# Shaping a nanobody against a Flavobacteriales SH3 domain-containing protein

The target was an SH3 domain-containing protein from Flavobacteriales, or possibly one domain of it: MKIKLLKILEDYKTKYENPMVLNIGEKVKLGQEEKEEKWKGWIWAESATNQGWVPIQILALGEDNKTATILEFYSSKELNVKKGDLVEKIKSLNGWTWVKNLKTGNEGWIPDEIIG

The binder was a nanobody with this starting sequence: DVQLVESGGGLVQPGGSLRLSCAASGRTVSRDAMGWFRQAPGKAREFVVAINYGGTTDDAVSLEGRFTISRDNAKNTVYLQINSLRPEDTAVYYCASIPPGLGTLSTEEEGYDYWGQGTLVTVSS

Folding the sequences together gives this model.
């Protein structure tokens, strides 16, 4: 089985302390849609305990498109990385890639702009 | 990048109120987390209050709710309303921003990438 390795082109340090975690079947309240092209595919969502950006691919929209049910596990956790790091690509959505640092085993999102 | 310019500081009497403004330029900050910090003479810079995209705020408990952040995305501006001013509120007040990411808010100054030059608030004794 091939591991897809990516090379980090510049440092990235997360600024956030409380990532959103959503489990399959959870319901969320959706925020208003932002039309900025850079954030296409992300929608603001509020869970019982947190709020944050959620990829539309994991949502089953409810009545009036104001609520949704979560279709797969999601975390908004970002990963600290340094220029020159090698990470394993796990999945990519909407300009972000979920990766695993092979040295530490830590996982999280990084923006596609910093990947070779 | 974004440039942040604070204004509205000055000399005020105890018990008074003051509204500080933080005007952003260079890009919109509507998706940024925005925060206010302050630094009193001889002290470390400390967190005051922050607001995220969704309008959720977090404020320093020691300030007893006297400090309220708001934002006006149409003006690309963030405000700090300070009520019931006390002499210990004398400080340089800084506006700061975190560029958009998947998270939403920070109470730590290390989390903020962009900073204004500050505006001085002096509360007379």
């Amino acid at each position: 089985m091939k591991i897809k390795l990516l090379k980090i082109l510049e440092d990235y340090k997360t600024k956030y302390e409380n990532p959103m975690v959503l489990n399959i079947g959870e319901k969320v309240k959706l925020g208003q849609e932002e039309k900025e092209e850079k954030w296409k595919g992300w929608i603001w969502a509020e869970s019982a305990t947190n709020q944050g950006w959620v990829p539309i691919q994991i949502l089953a929209l409810g009545e009036d498109n104001k609520t949704a049910t979560i279709l797969e596990f999601y975390s908004s956790k970002e990963l600290n990385v340094k220029k020159g790091d090698l990470v394993e690509k796990i999945k990519s959505l909407n300009g972000w890639t979920w990766v695993k640092n092979l040295k530490t085993g830590n996982e999280g999102w990084i923006p596609d702009e910093i990947i070779g | 990048d974004v440039q942040l310019v604070e204004s509205g500081g000055g000399l005020v009497q105890p018990g008074g109120s003051l509204r500080l403004s933080c005007a952003a330029s260079g890009r919109t900050v509507s998706r940024d987390a925005m925060g206010w910090f302050r630094q009193a003479p001889g002290k470390a810079r400390e967190f005051v209050v922050a607001i995220n995209y969704g309008g959720t705020t977090d404020d320093a408990v020691s300030l007893e709710g006297r400090f309220t952040i708001s934002r006006d995305n149409a003006k690309n501006t963030v405000y700090l309303q300070i009520n019931s001013l006390r002499p210990e509120d004398t400080a340089v007040y800084y506006c700061a921003s975190i560029p958009p990411g998947l998270g939403t808010l920070s109470t730590e100054e290390e989390g903020y990438d962009y900073w204004g030059q500050g505006t001085l608030v002096t509360v007379s004794s």

All structures and binding outcomes described here were predicted by computation, and none was measured. Residues are numbered sequentially along each chain, without an antibody numbering scheme.

The site on the target combined aromatic residues (Y16, W39, W42, W44, W53, W96, W109) with charged ones (K15, E34, E36, E78). In the starting binder, R31 of CDR1 formed salt bridges with target E34 and E36, while Y53 of CDR2 lay against target W44 and W53. CDR3 reached from target K15 and Y16 to W96 and W109. Each round changed the best design so far, called the incumbent, and was judged against it.

## The middle of CDR3

Round 1 tried G103W, which was predicted to be very harmful. The glycine had only grazed target Y16 and E78, and with tryptophan the binder could not be placed reliably. The loop may have lacked room for the ring or needed glycine's backbone freedom.

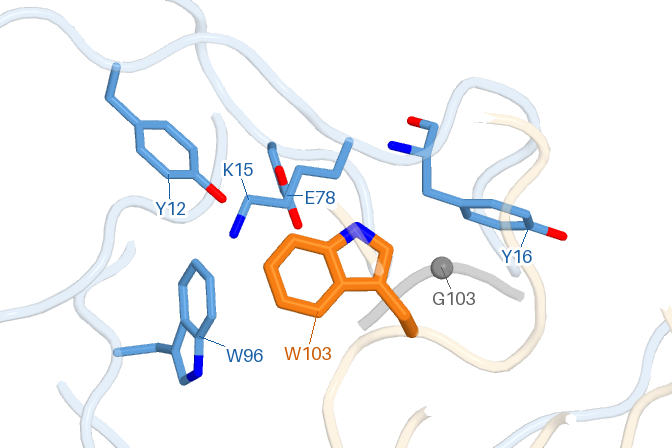
G103W is shown near target Y16, E78 and W96, with the old residue in gray, the new one in orange and target residues in blue. Only one of the repeated predictions is pictured each time, with dashes for its possible hydrogen bonds; a bond that most other predictions lack is treated as absent in the text.

Round 2 made G103M, and predicted binding was reduced. Again no dependable binding geometry emerged. Methionine's flexibility may explain why it cost less than tryptophan, but glycine stayed.

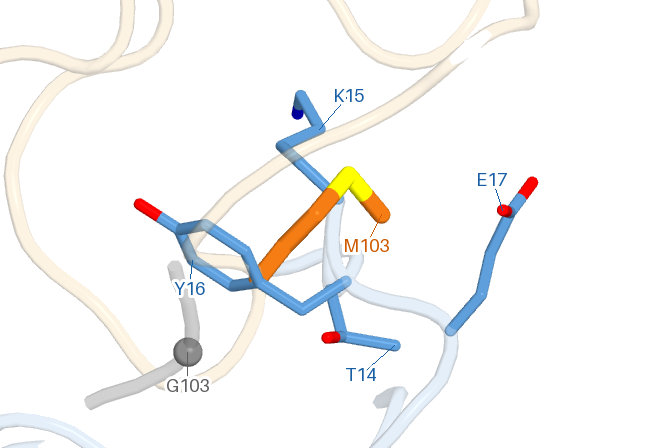
G103M is overlaid on the earlier design's pose beside target T14, K15, Y16 and E17.

Round 3 introduced L102P/L105M, and predicted binding was greatly improved. Proline kept leucine's packing against target W42, S76, E78, W96 and W109, while giving up W39 and a backbone hydrogen bond to E78, which proline has no amide hydrogen to donate. Binder position 105 remained peripheral. The binder shifted, so that its N52 lost its hold on target W44 and Q51, while its R27 gained salt bridges to target E34 and E36 and packing against W39. Proline may have stiffened the loop in a favorable shape, although neither change was tested alone. Both were carried forward.

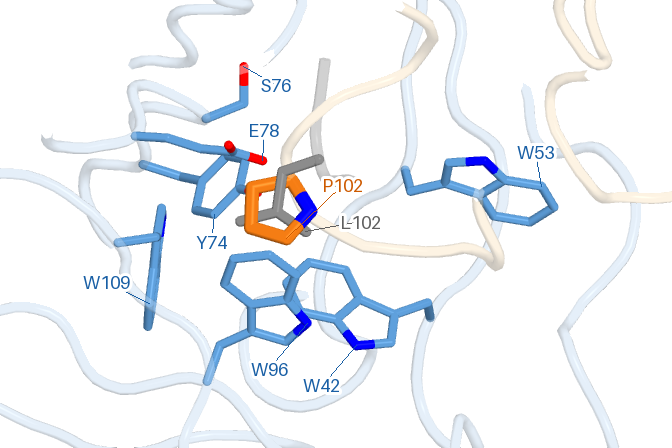
L102P is shown among target W42, S76, E78, W96 and W109.

## CDR2 and the flanks of CDR3

Round 4 combined G54A/G111E, a pair predicted to be strongly harmful. Both glycines had made only glancing contact. Binder A54 found no stable partner, while E111 packed against target Y12 but approached target E10 and E113, suggesting charge repulsion. The binder moved, and its R27 lost target E36 and W39.

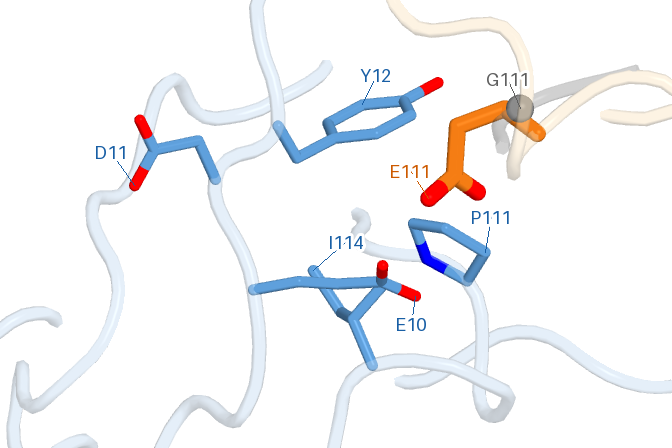
G111E is shown near target E10, D11 and Y12, with the old binder overlaid on the new pose.

In round 5, Y53F reduced predicted binding. Both rings packed against target Q32, W44 and W53, so the contacts did not explain why removing the hydroxyl mattered.

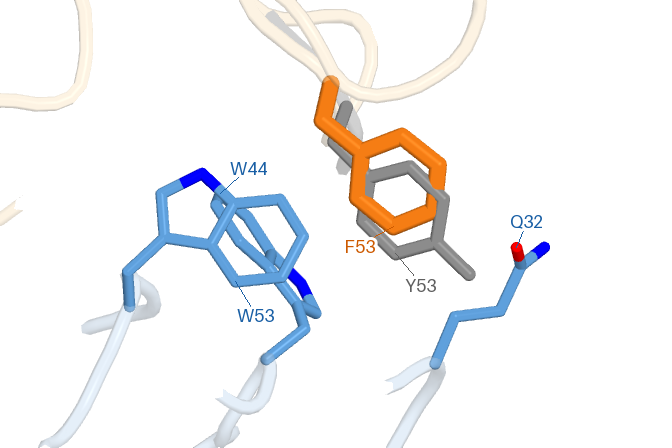
Y53F is shown against target Q32, W44 and W53.

Round 6 tested G103F/G111N, and predicted binding fell sharply. In the incumbent, the backbone of binder G103 hydrogen-bonded to target E78, whereas the variant had no reliable placement. This fitted the earlier intolerance of bulk at position 103, though G111N may have contributed.

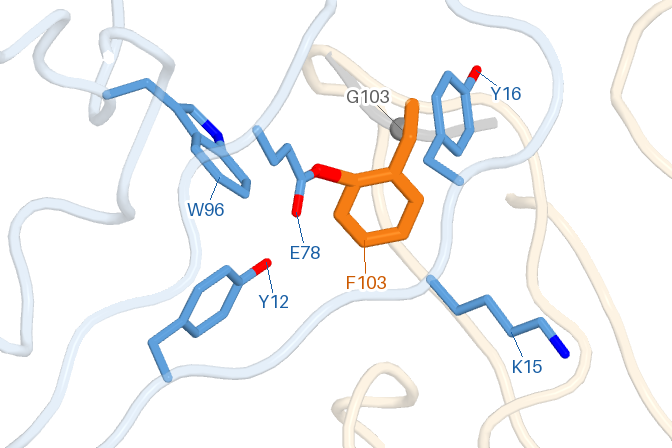
G103F is shown near target Y12, K15, Y16, E78 and W96.

The change in round 7, M105G, was predicted to be very harmful. Methionine had merely brushed target K15 and Y16, and glycine brushed T14. Yet the pose shifted, separating binder R27 from target E36 and W39 and breaking the hydrogen bond from binder R31 to target Q32. Glycine may have loosened the loop, a reminder that a residue with little contact can still matter.

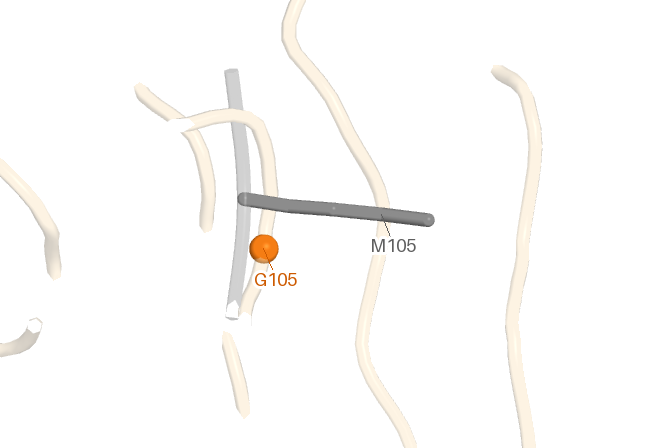
M105G is shown with the old binder overlaid on the new pose and no target residue close enough to draw.

Round 8 paired Y53M/S106L and greatly reduced predicted binding. It removed the ring lying against target Q32, W44 and W53 and enlarged a serine that packed against target K15. The complex could not be modelled with confidence, and either change could have been responsible.

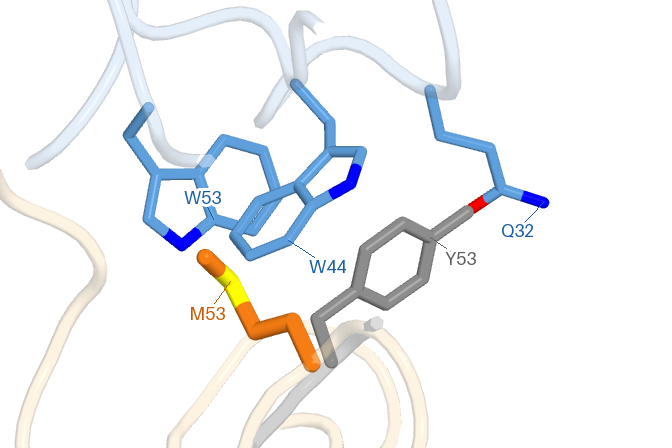
Y53M is overlaid on the earlier design's pose beside target Q32, W44 and W53.

With P100G/G111R in round 9, predicted binding was again much reduced. Binder P100 had rested against target E34 and W53, and the variant's placement was uncertain. Glycine plausibly sacrificed both packing and rigidity, but its effect could not be separated from the arginine's.

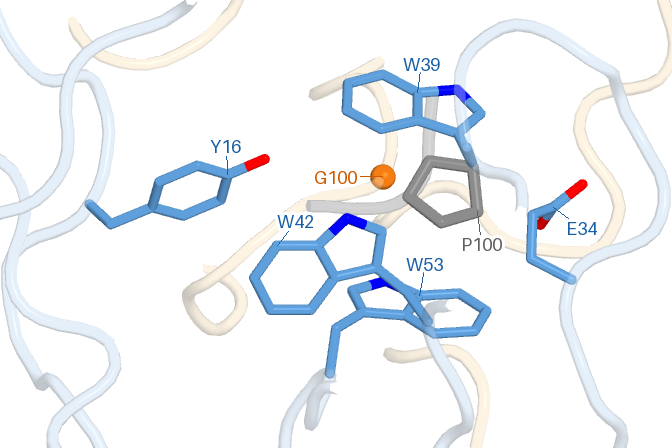
P100G is shown among target Y16, E34, W39, W42 and W53.

Round 10 made P99K/Y114F, predicted to be highly harmful. Binder K99 kept proline's contact with target W39 and added packing on W96, a hydrogen bond to the G95 backbone and a salt bridge to E113. Binder F114, however, lost tyrosine's hydrogen bond to target K38 and most of its contact with W39. The pose shifted, and binder R27 and R31 lost contacts. Attractive local gains apparently failed to repay the wider losses.

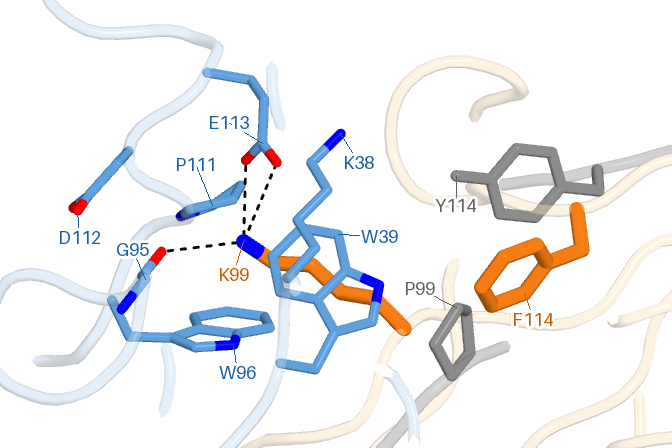
P99K/Y114F is shown near target K38, W39, G95, W96 and E113.

## The C-terminal side of CDR3

Round 11 reversed a charge with E108K, and predicted binding was greatly reduced. The glutamate had packed against target K13 and formed a salt bridge with it. Lysine made no lasting contact, probably because target K13 and K15 repelled it. The salt bridge from binder R31 to target E34 also disappeared.

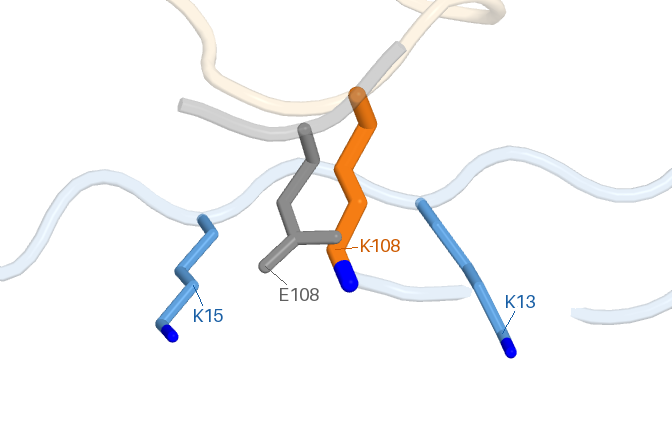
E108K is shown beside target K13 and K15.

In round 12, G111K was predicted to be harmless, leaving binding essentially unchanged. Where glycine had skimmed target K15, lysine packed against target Y12 and E78 and formed a salt bridge with E78. The cost of ordering and desolvating a long side chain may have cancelled that gain. The incumbent kept its glycine.

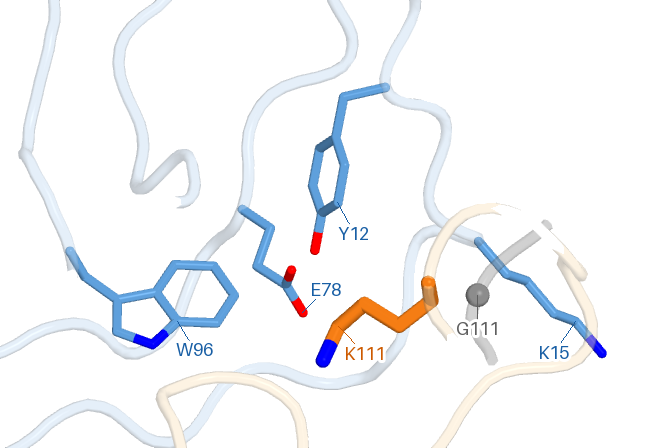
G111K is shown near target Y12, K15, E78 and W96.

## CDR1, CDR2 and the edge of the site

Round 13 tried N52H/E108N, which was predicted to be very harmful. Binder N52 had only lightly touched target W44 and Q51, while E108 had paired with target K13. No trustworthy pose remained. Loss of the negative charge was a plausible cause, given round 11, but the histidine could not be excluded.

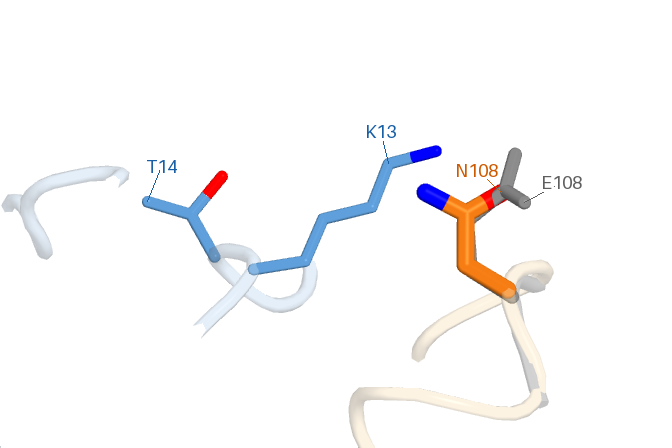
E108N is overlaid on the earlier design's pose beside target K13 and T14.

Round 14 introduced R31H/G54L, and predicted binding dropped steeply. Arginine had supplied a hydrogen bond to target Q32 and a salt bridge to E34. Histidine, shorter and mostly neutral, packed against target W44 and W53 but made neither bond, and binder L54 scarcely reached the target. In the shifted pose, binder R27 also lost target E36 and W39. The pattern suggested a need for arginine's reach and charge, without isolating it.

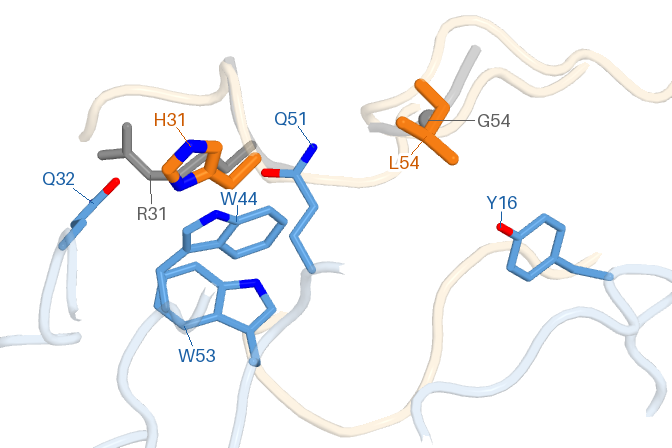
R31H/G54L is shown near target Q32, W44, Q51 and W53, with the old binder overlaid on the new pose.

In round 15, Y53S was predicted to be severely harmful. Serine retained contact with target W44 but lost Q32 and W53, and the binder moved at the expense of its R27 and R31 contacts. Since phenylalanine had cost less, the aromatic ring probably helped to seat this side of the binder.

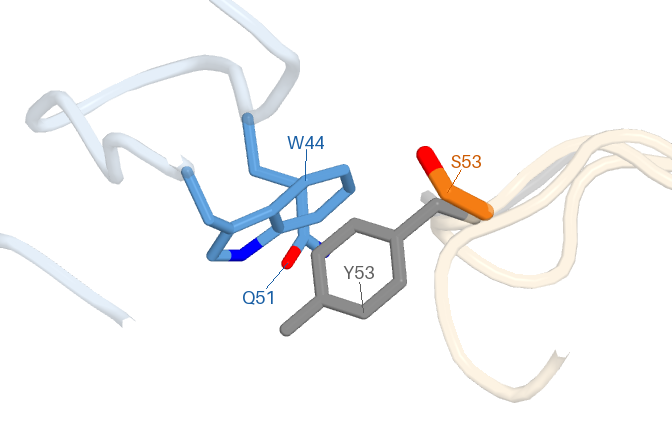
Y53S is shown near target W44 and Q51, with the old binder overlaid on the new pose.

## The middle and base of CDR3

Round 16 combined T104S/D113K, and predicted binding was greatly improved. Serine kept threonine's packing against target W44 but not G52. Binder D113 had lacked a stable partner in the incumbent, whereas K113 lay against target W39 and formed a salt bridge with target E113. Lysine suits such a setting because it has a hydrocarbon stem and a charged tip. Elsewhere, binder S106 gained a hydrogen bond to target T14, and binder Y114 lost its bond to target K38. The lysine offered the more obvious explanation, but the gain belonged to the pair, and both changes entered the incumbent.

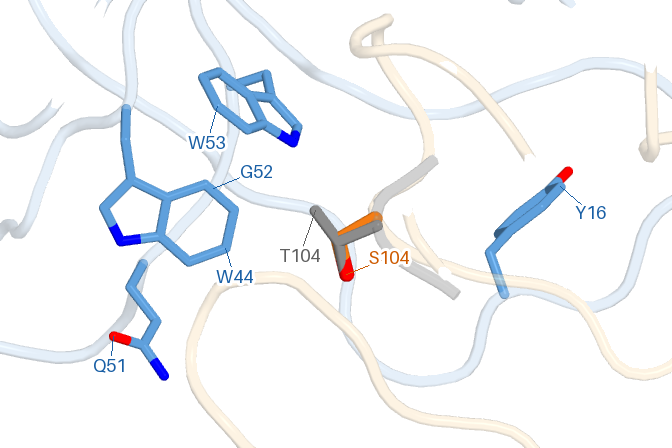
T104S is shown near target Y16, W44, Q51, G52 and W53.

Round 17 made I98K, which was predicted to be helpful. Isoleucine had no persistent target contact in the incumbent, while lysine reached target E78 to form a salt bridge. The change appeared to add an interaction without surrendering any, and it was kept.

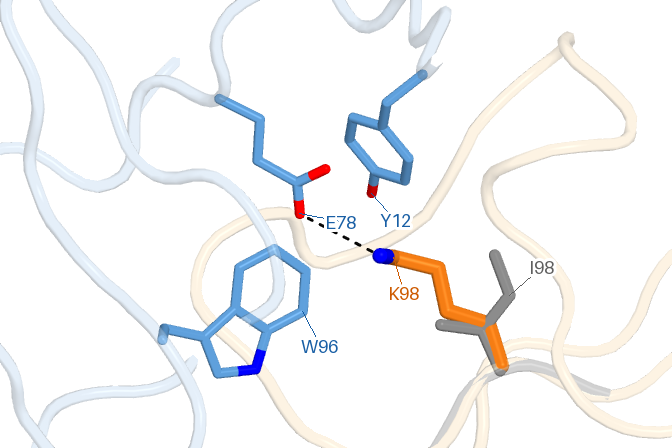
I98K is shown near target Y12, E78 and W96.

## What the target wanted from a binder

The best design carried I98K/L102P/T104S/L105M/D113K. Its predicted binding was greatly improved over the start, and its interface was modelled with confidence.

Its sequence was: DVQLVESGGGLVQPGGSLRLSCAASGRTVSRDAMGWFRQAPGKAREFVVAINYGGTTDDAVSLEGRFTISRDNAKNTVYLQINSLRPEDTAVYYCASKPPGPGSMSTEEEGYKYWGQGTLVTVSS

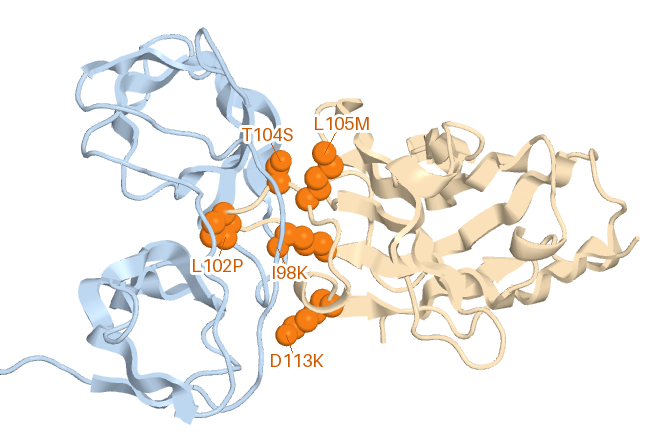
The final complex is shown with the target in pale blue, the binder in pale orange and the side chains that differ from the start as orange spheres.

The predictions favored rings against the target's tryptophans. Binder Y53 covered target W44 and W53, where tyrosine outperformed both phenylalanine and serine. Binder P99 and Y114 met target W39, binder P100 met target W42 and W53, and binder P102 met target W42, W96 and W109. Within CDR3, the favored design kept glycine at 103, serine at 104 and methionine at 105.

Around this core, the predictions favored complementary charge: binder R27 and R31 at the target's E34 and E36 patch, binder K98 at target E78, binder K113 at target E113, and binder E108 at target K13. Support for several of these positions came only from paired changes or modelled contacts.

The predictions disfavored bulk at binder position 103, glycine at 105, loss of the ring at 53 and charge reversal at 108. A new salt bridge was not enough in itself, and the harmful changes that shifted the pose consistently cost binder R27 its link to target E36.